# Tuning a nanobody against a DUF2384 protein

The target is a DUF2384 domain-containing protein from an Actinomycetota bacterium, and the sequence used here may be just one domain of it.

Target sequence: MSTHADDAVATALADLDMLDDERVLQVVEGLLTRRVSPERSRWLSLILRSAMREESEVASVAGDPRLVMSQVNLMRRDALLRSQAHRAVLDEPLLDSRGVADALGLGVANPREAASDLRRRGSVVGVRQGNRYLFPAFQFDLISQRVHPVVAEINAQLGAADDPWGIASWWVSASTRIGGTSPKDLVGADRDDDLRELASCVTD

Starting nanobody: EVQLVESGGGLVQAGESLRLSCAASGSTGSFDQAGWYRQPPGKQREGVAAIIKDGVTSYAESVKGRFAISKANAKNTVYLQMNSLRPEDTAVYYCKVRRGSSIYWGQGTQVTVSS

Here is the predicted structure of the unmutated complex.
Amino acid sequence: MSTHADDAVATALADLDMLDDERVLQVVEGLLTRRVSPERSRWLSLILRSAMREESEVASVAGDPRLVMSQVNLMRRDALLRSQAHRAVLDEPLLDSRGVADALGLGVANPREAASDLRRRGSVVGVRQGNRYLFPAFQFDLISQRVHPVVAEINAQLGAADDPWGIASWWVSASTRIGGTSPKDLVGADRDDDLRELASCVTD
Amino acid sequence: EVQLVESGGGLVQAGESLRLSCAASGSTGSFDQAGWYRQPPGKQREGVAAIIKDGVTSYAESVKGRFAISKANAKNTVYLQMNSLRPEDTAVYYCKVRRGSSIYWGQGTQVTVSS
């Protein structure tokens, strides 16, 4: 015997079965807008539409809703891992443009220009937070007042100007190839050849 | 005009500690960067530690884990805490301060570590 709530759900599902996929998506997106923040609603809508498109293209292979849910769970896990990686970067000591100029011994009136030049050339990784860039401090040799040469080399090799969050995350994340330490921990430790080897594994 | 006065050097045995101080006289205590350098007997001057206004530090590999640079903003003073000293740490230690385009050096303080 169904409950009053189960009857309402069954009726709603039957009504939705009369709609094409686009209209069903619009109904679900409308419900999300009412129940979660605008940013979360937009993110969930993108994931849902991506999953429905993949289902349409591979449905003949599986025909199985459990495969669709498995892909959604993989996408959720991937998004969580990226968020954790961004947090790890933001937990590092970070410099703004003035701090970069101070680290490099520059007495410049426009420290934003100096830091931006290094970032755009790919010599240092800088991540965007709001309307400013923040630069992980490990990149700078305060004693020599320069970017560590191996850091500039590897950042350029890995494309830090094009993927600042990905490259920053690579620097700070633990690697099993070096016993669970992170690449940034080898900077300034006479381990430049080990760093180059690790970077070559990223590019293949 | 800024004048730097180092103190805290001396003779110690290996394994002991010393704390160097570098007091800046003159105008502001706001450094863009400060650091310690040393010149071992018969060798070139080498960098030991640096600190910027934000508090970020760098160390030479040979002293990492043993030495700590710090500053006291209200006293316009930079410190070098030297722990687990070794005979190879024997040197004249110099304080360096940057403010804008100006660089100031202290006269140096002798640190001698006997085995």
């Amino acid at each position: 015997m169904s409950t009053h709530a189960d009857d309402a759900v069954a009726t709603a599902l039957a009504d939705l079965d009369m709609l094409d996929d686009e209209r069903v998506l619009q109904v679900v997106e409308g419900l999300l807008t009412r129940r979660v923040s605008p940013e979360r609603s937009r993110w969930l809508s993108l994931i849902l539409r991506s999953a429905m498109r993949e289902e349409s293209e591979v449905a003949s292979v599986a025909g199985d809703p459990r495969l669709v849910m498995s892909q959604v769970n993989l996408m959720r896990r991937d998004a969580l891992l990226r968020s954790q990686a961004h947090r790890a970067v933001l937990d590092e000591p970070l410099l703004d443009s003035r701090g970069v100029a101070d680290a490099l011994g520059l007495g410049v009136a426009n420290p934003r220009e100096a830091a931006s030049d290094l970032r755009r050339r790919g010599s240092v990784v800088g991540v965007r937070q709001g309307n400013r860039y923040l630069f992980p401090a490990f990149q700078f040799d305060l004693i020599s007042q320069r970017v560590h040469p191996v850091v500039a080399e590897i950042n350029a090799q890995l494309g830090a100007a094009d993927d600042p969050w990905g490259i920053a995350s690579w620097w700070v994340s633990a690697s099993t190839r070096i016993g669970g330490t992170s690449p940034k921990d080898l900077v300034g430790a006479d381990r430049d050849d080990d760093l180059r080897e690790l970077a070559s594994c990223v590019t293949d | 005009e800024v004048q730097l006065v180092e103190s805290g050097g001396g003779l110690v045995q290996a394994g002991e500690s010393l704390r160097l101080s570098c007091a800046a006289s003159g105008s502001t205590g706001s450094f863009d960067q400060a650091g310690w350098y040393r010149q071992p007997p018969g060798k070139q001057r080498e960098g030991v530690a640096a600190i910027i206004k934000d508090g970020v530090t760098s160390y030479a590999e040979s002293v990492k884990g043993r030495f700590a640079i710090s500053k006291a903003n209200a006293k316009n003073t930079v410190y070098l805490q030297m722990n687990s000293l070794r005979p190879e740490d024997t040197a004249v230690y110099y304080c360096k301060v940057r403010r804008g385009s100006s660089i100031y050096w202290g006269q140096g303080t002798q640190v001698t570590v006997s085995s």

The target's site combines helical residues, including G99, D102 and A137, with loop residues such as L95, G105, L142, I143 and Q145. It offers greasy side chains, exposed backbone and negative charge.

All structures and outcomes here come from computation, with no measured affinities behind them. Each mutant is built from the best design so far, called the reference, and compared with it. Mutations are always in the nanobody, and numbering runs sequentially along each chain rather than following an antibody scheme.

## 1. K53Y and T57M

Both positions lie in CDR2, where K53 grazes target D102 and T57 brushes target L142.

The mutant ranks far worse. Y53 rests against the target's R98 and D102, while M57 remains peripheral. Elsewhere, the nanobody's own R98 loses its hydrogen bond to the backbone of target G105. That loss may matter, but neither mutation can be singled out.

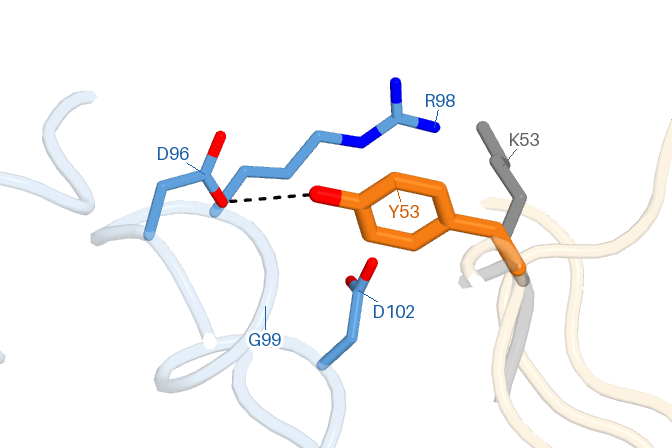
K53Y near target D96, R98, G99 and D102, with the old side chain gray, the new one orange and target residues blue. In every panel, a dashed line is a polar contact in that particular model; some don't hold up in repeat predictions, and the text doesn't count them.

## 2. I52F

I52, in CDR2, nestles against target L95, D102 and L142.

Phenylalanine here is expected to reduce affinity sharply, and no reliable binding arrangement emerges. Both residues are hydrophobic, so shape is the likely problem: a rigid ring may not fit where branched isoleucine does.

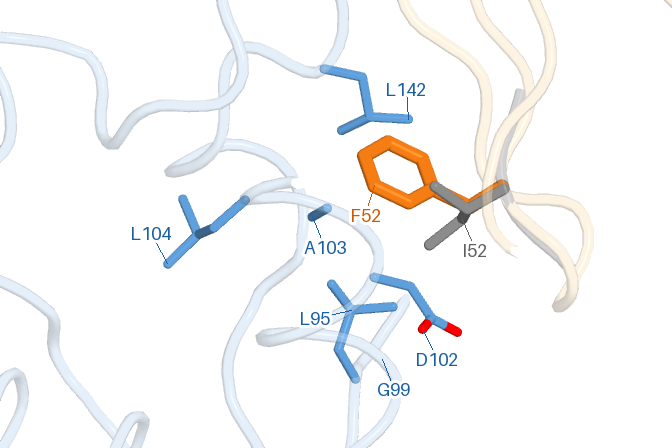
I52F laid onto the reference pose, near target L95, D102 and L142.

## 3. I52N and S58I

Here I52 becomes polar, while S58 in CDR2 becomes hydrophobic. S58 lies against target L142 and hydrogen-bonds to its backbone.

The pair ranks far worse, with no dependable pose. Asparagine is a poor partner for leucines, and isoleucine lacks serine's hydroxyl, so either change could be responsible.

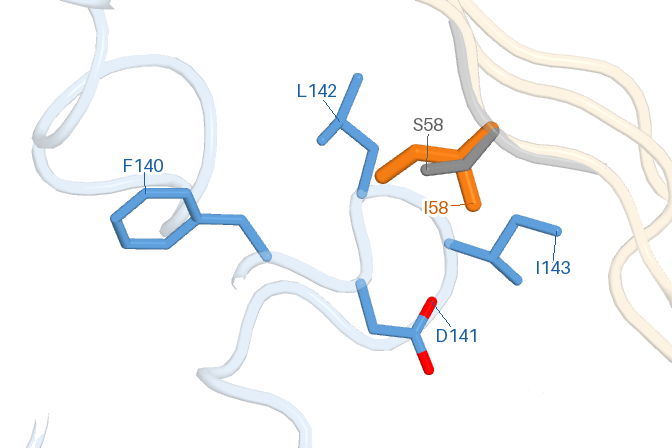
S58I laid onto the reference pose, beside target F140, D141, L142 and I143.

## 4. D32A

D32 in CDR1 holds a negative charge close to the similarly charged target D102.

The ranking is essentially unchanged, and the reference stays. A32 only skims target D102. The nanobody's I52 gains contact with target A103, but its framework residue Y37 loses a hydrogen bond to the backbone of target I143. Any relief from repulsion may be small or offset.

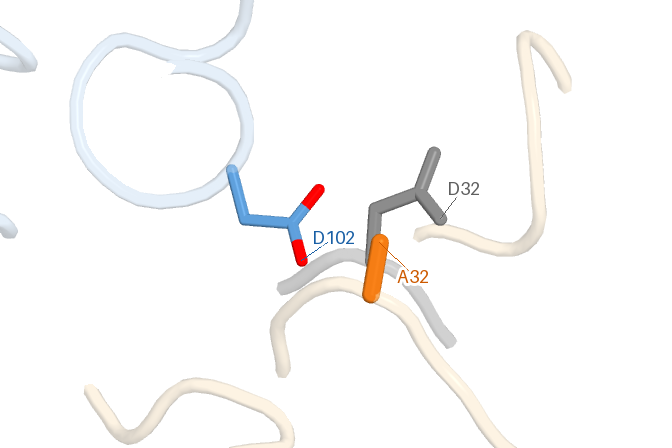
D32A beside target D102.

## 5. S58K and R98E

Lysine replaces the serine bonded to target L142. In CDR3, glutamate replaces R98, which leans on target G105 and hydrogen-bonds to its backbone.

Predicted affinity falls steeply, and the nanobody cannot be placed with confidence. Lysine may be too long for serine's spot, and glutamate cannot donate a hydrogen bond to a backbone carbonyl. Their effects cannot be separated here.

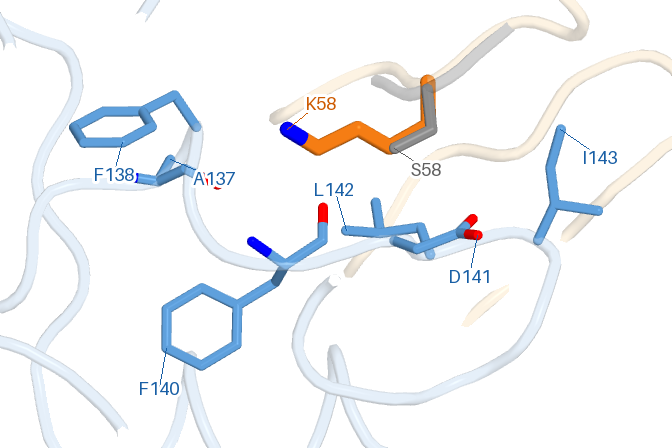
S58K laid onto the reference pose, near target D141, L142 and I143.

## 6. I51L and R98P

I51 in CDR2 has only marginal contact with target L142, whereas R98 supplies the bond to target G105.

This mutant ranks far worse and yields no trustworthy pose. Proline cannot donate that bond and may distort CDR3, although a contribution from I51L remains possible.

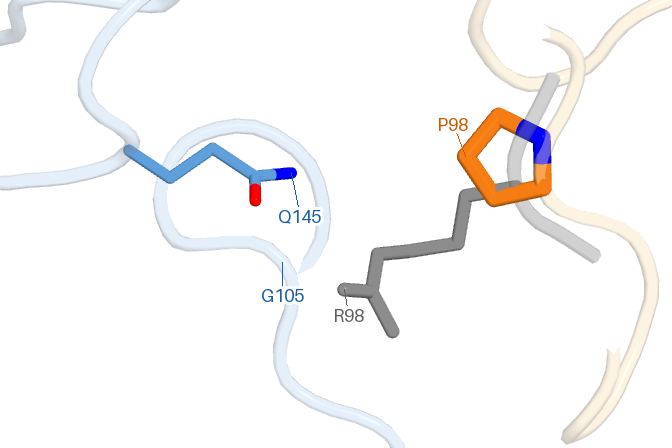
R98P with target G105 and Q145.

## 7. K96Y

K96 in CDR3 just reaches target Q145.

Tyrosine ranks worse. Y96 makes only light contact with target L142, but its neighbors change: R98 trades its bond to target G105 for one to target Q145, and Q33 loses its bond to the backbone of target L142. The ring probably disturbs these partners while adding little itself.

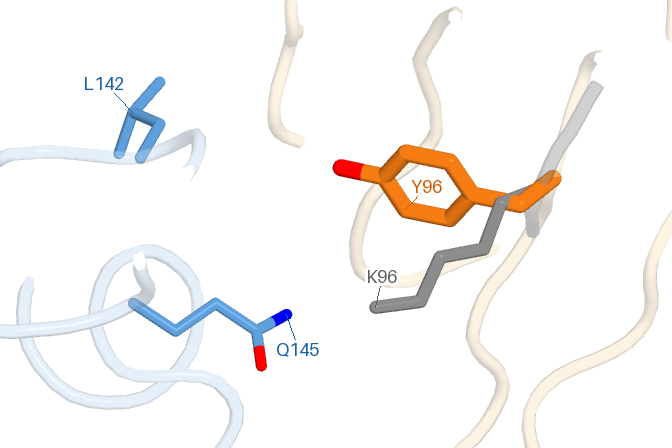
K96Y near target L142 and Q145.

## 8. I51V and I52F

I51, at the fringe of target L142, shrinks to valine. Phenylalanine again replaces I52, which meets target L95, D102 and L142.

The combination is expected to reduce affinity greatly, and its pose is unresolved. I52F did the same alone, so trimming its neighbor does not appear to make room for the ring.

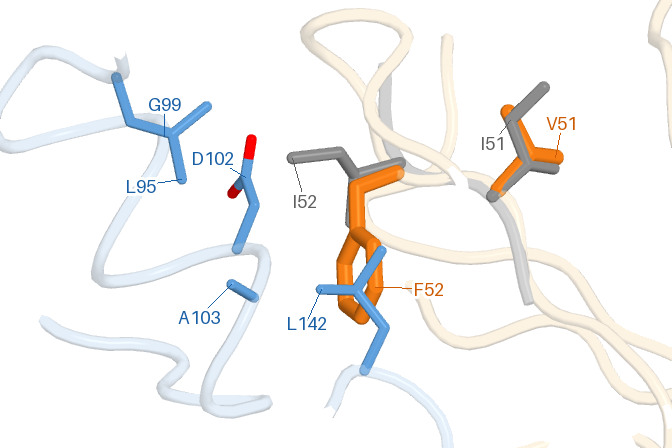
I52F and I51V laid onto the reference pose, near target L95, D102 and L142.

## 9. I51F and S58K

Two residues facing target L142 grow: I51, which brushes it, and S58, which bonds to its backbone.

The result ranks far worse, without a credible pose. S58K is shared with mutant 5, which makes it a suspect, but it is accompanied by another mutation both times.

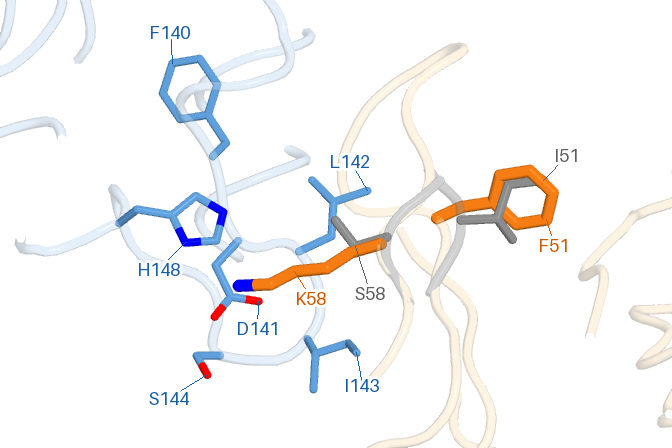
S58K and I51F laid onto the reference pose, near target D141, L142 and I143.

## 10. Q33L and D54S

Q33 in CDR1 lies against target Q145 and hydrogen-bonds to both it and the backbone of target L142. D54 in CDR2 sits near two like charges, target D96 and D102.

Together, these mutations are expected to enhance affinity, and both carry forward into the new reference. L33 fits against target L142 and Q145, while S54 lightly touches target L95. Hydrophobic contact may compensate for the lost hydrogen bonds, and serine should ease repulsion. Which matters more is unknown.

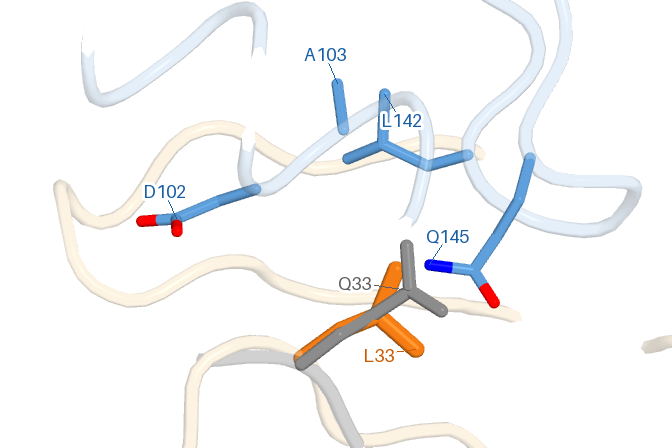
Q33L among target D102, A103, L142 and Q145.

## 11. S58M and R98Y

These mutations replace the residues bonded to the backbone of target L142 and G105, respectively.

The mutant ranks far worse, and the nanobody adopts a different pose. M58 contacts target D141 and L142, while Y98 lies against target L95 and D102 and hydrogen-bonds to the latter. The new contacts apparently cannot make up for the original arrangement.

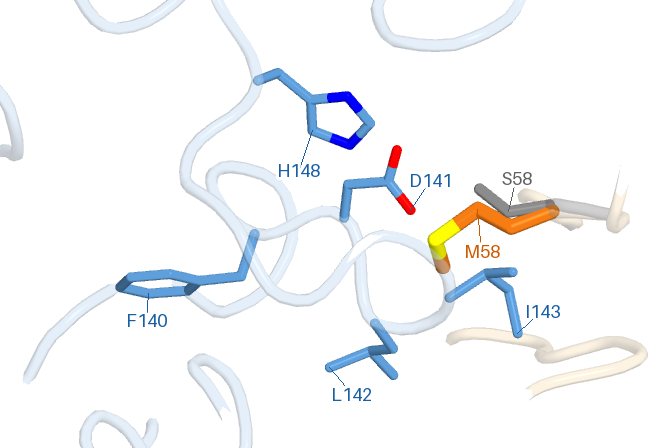
S58M near target D141, L142 and I143, with the old binder laid onto the new pose.

## 12. I52W

In the current reference, I52 sits among target L95, G99, D102 and L142.

With tryptophan, the design ranks far worse and has no convincing pose. As with phenylalanine, the likely explanation is a space too snug for an aromatic ring.

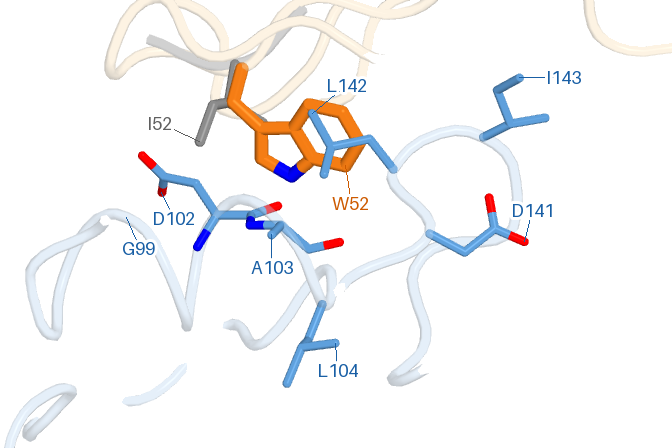
I52W laid onto the reference pose, near target G99, D102, A103 and L142.

## 13. S58K and Y59F

Lysine again displaces the serine bonded to target L142. Next door in CDR2, Y59 grazes target I143 and now loses its hydroxyl.

A large reduction in affinity is predicted, and the placement is again uncertain. Y59F is a mild change, so suspicion of S58K grows, though nothing isolates it.

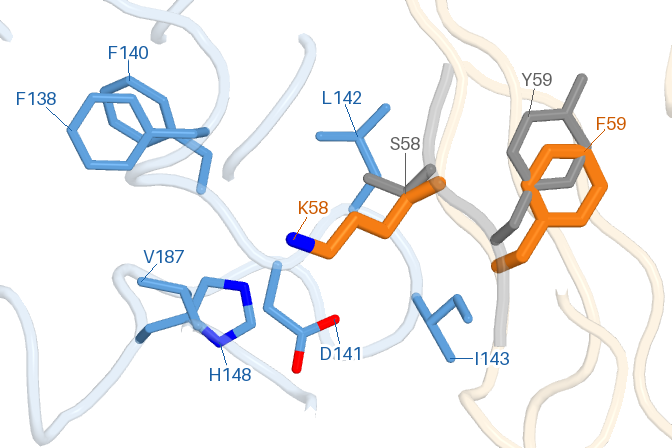
S58K and Y59F near target D141, L142 and I143.

## 14. Y59W and K96S

Both original residues are peripheral, with Y59 brushing target I143 and K96 brushing target Q145.

This mutant ranks about level with the reference and is not adopted. W59 remains at the edge of target I143, and S96 makes no consistent target contact. Neither original side chain seems essential in this design.

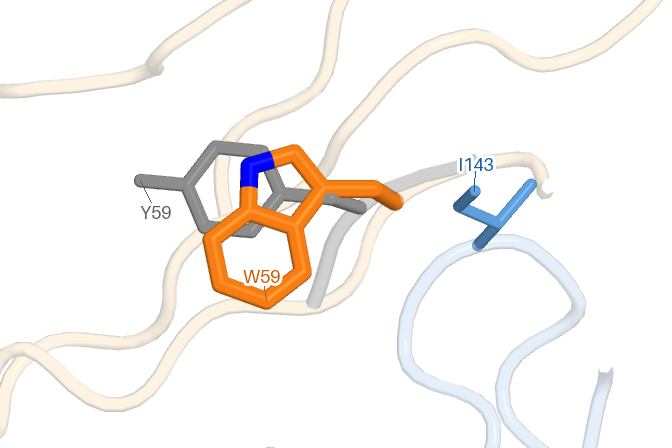
Y59W beside target I143.

## 15. R98Y

This time tyrosine is the only change, replacing the arginine that lies against and bonds to target G105.

It ranks far worse. Y98 still touches target G105, but the hydrogen bond disappears, as does the contact between the nanobody's I52 and target D102. A stiff ring probably cannot aim its donor at the backbone as a flexible side chain can.

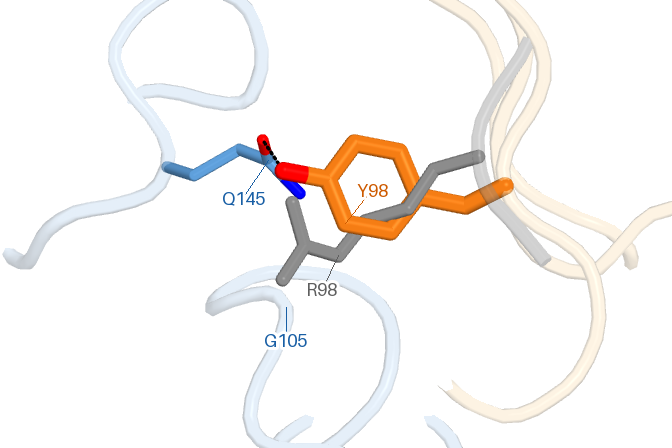
R98Y with target G105 and Q145.

## 16. R98Q

Glutamine, shorter and neutral, replaces the same arginine at target G105.

The mutant ranks better and becomes the reference. Q98 keeps the hydrogen bond to the backbone of target G105 and adds one to target Q145. This suggests that the position needs a well-placed donor rather than a positive charge.

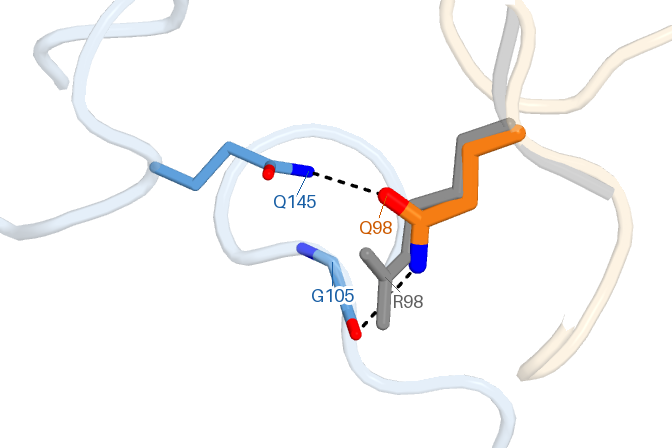
R98Q with target G105 and Q145.

## What this target wants

The best design is mutant 16, carrying Q33L, D54S and R98Q. It ranks far better than the starting nanobody, and its interface is predicted with confidence.

Final sequence: EVQLVESGGGLVQAGESLRLSCAASGSTGSFDLAGWYRQPPGKQREGVAAIIKSGVTSYAESVKGRFAISKANAKNTVYLQMNSLRPEDTAVYYCKVQRGSSIYWGQGTQVTVSS

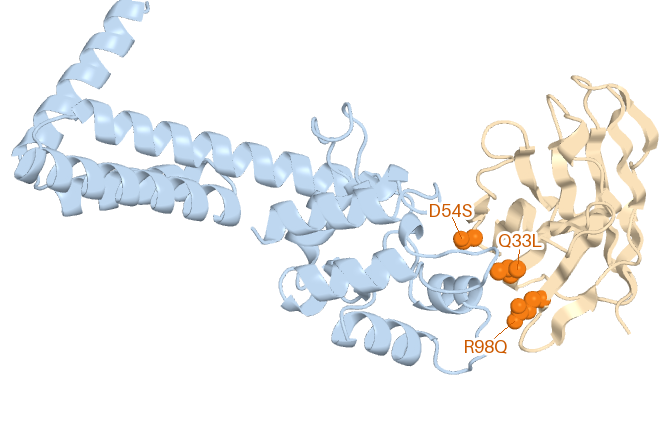
The final complex, with the target pale blue, the nanobody pale orange and side chains that differ from the start as orange spheres.

The predictions favor compact hydrophobic residues over the target's L95, A137, L142 and I143, supplied by the nanobody's A50, I52 and V56. Position 52 looks especially sensitive to shape, with isoleucine preferred over either aromatic tried.

Around this core, they favor hydrogen bonds to the target's backbone: nanobody Y37 to I143, S58 to L142 and Q98 to G105. Target Q145 is a further partner, bonding to nanobody Q98 and K96 and touching L33. Leucine at 33 and neutral serine at 54 are favored as a pair, while removing the charge at 32 brings no clear gain.

The modelled outcomes argue against rings at 52, tyrosine at 96 or 98, and probably larger residues at 58, although that position was never changed alone. Above all, they favor keeping the fit at 52 and a flexible donor at 98 that can reach target G105.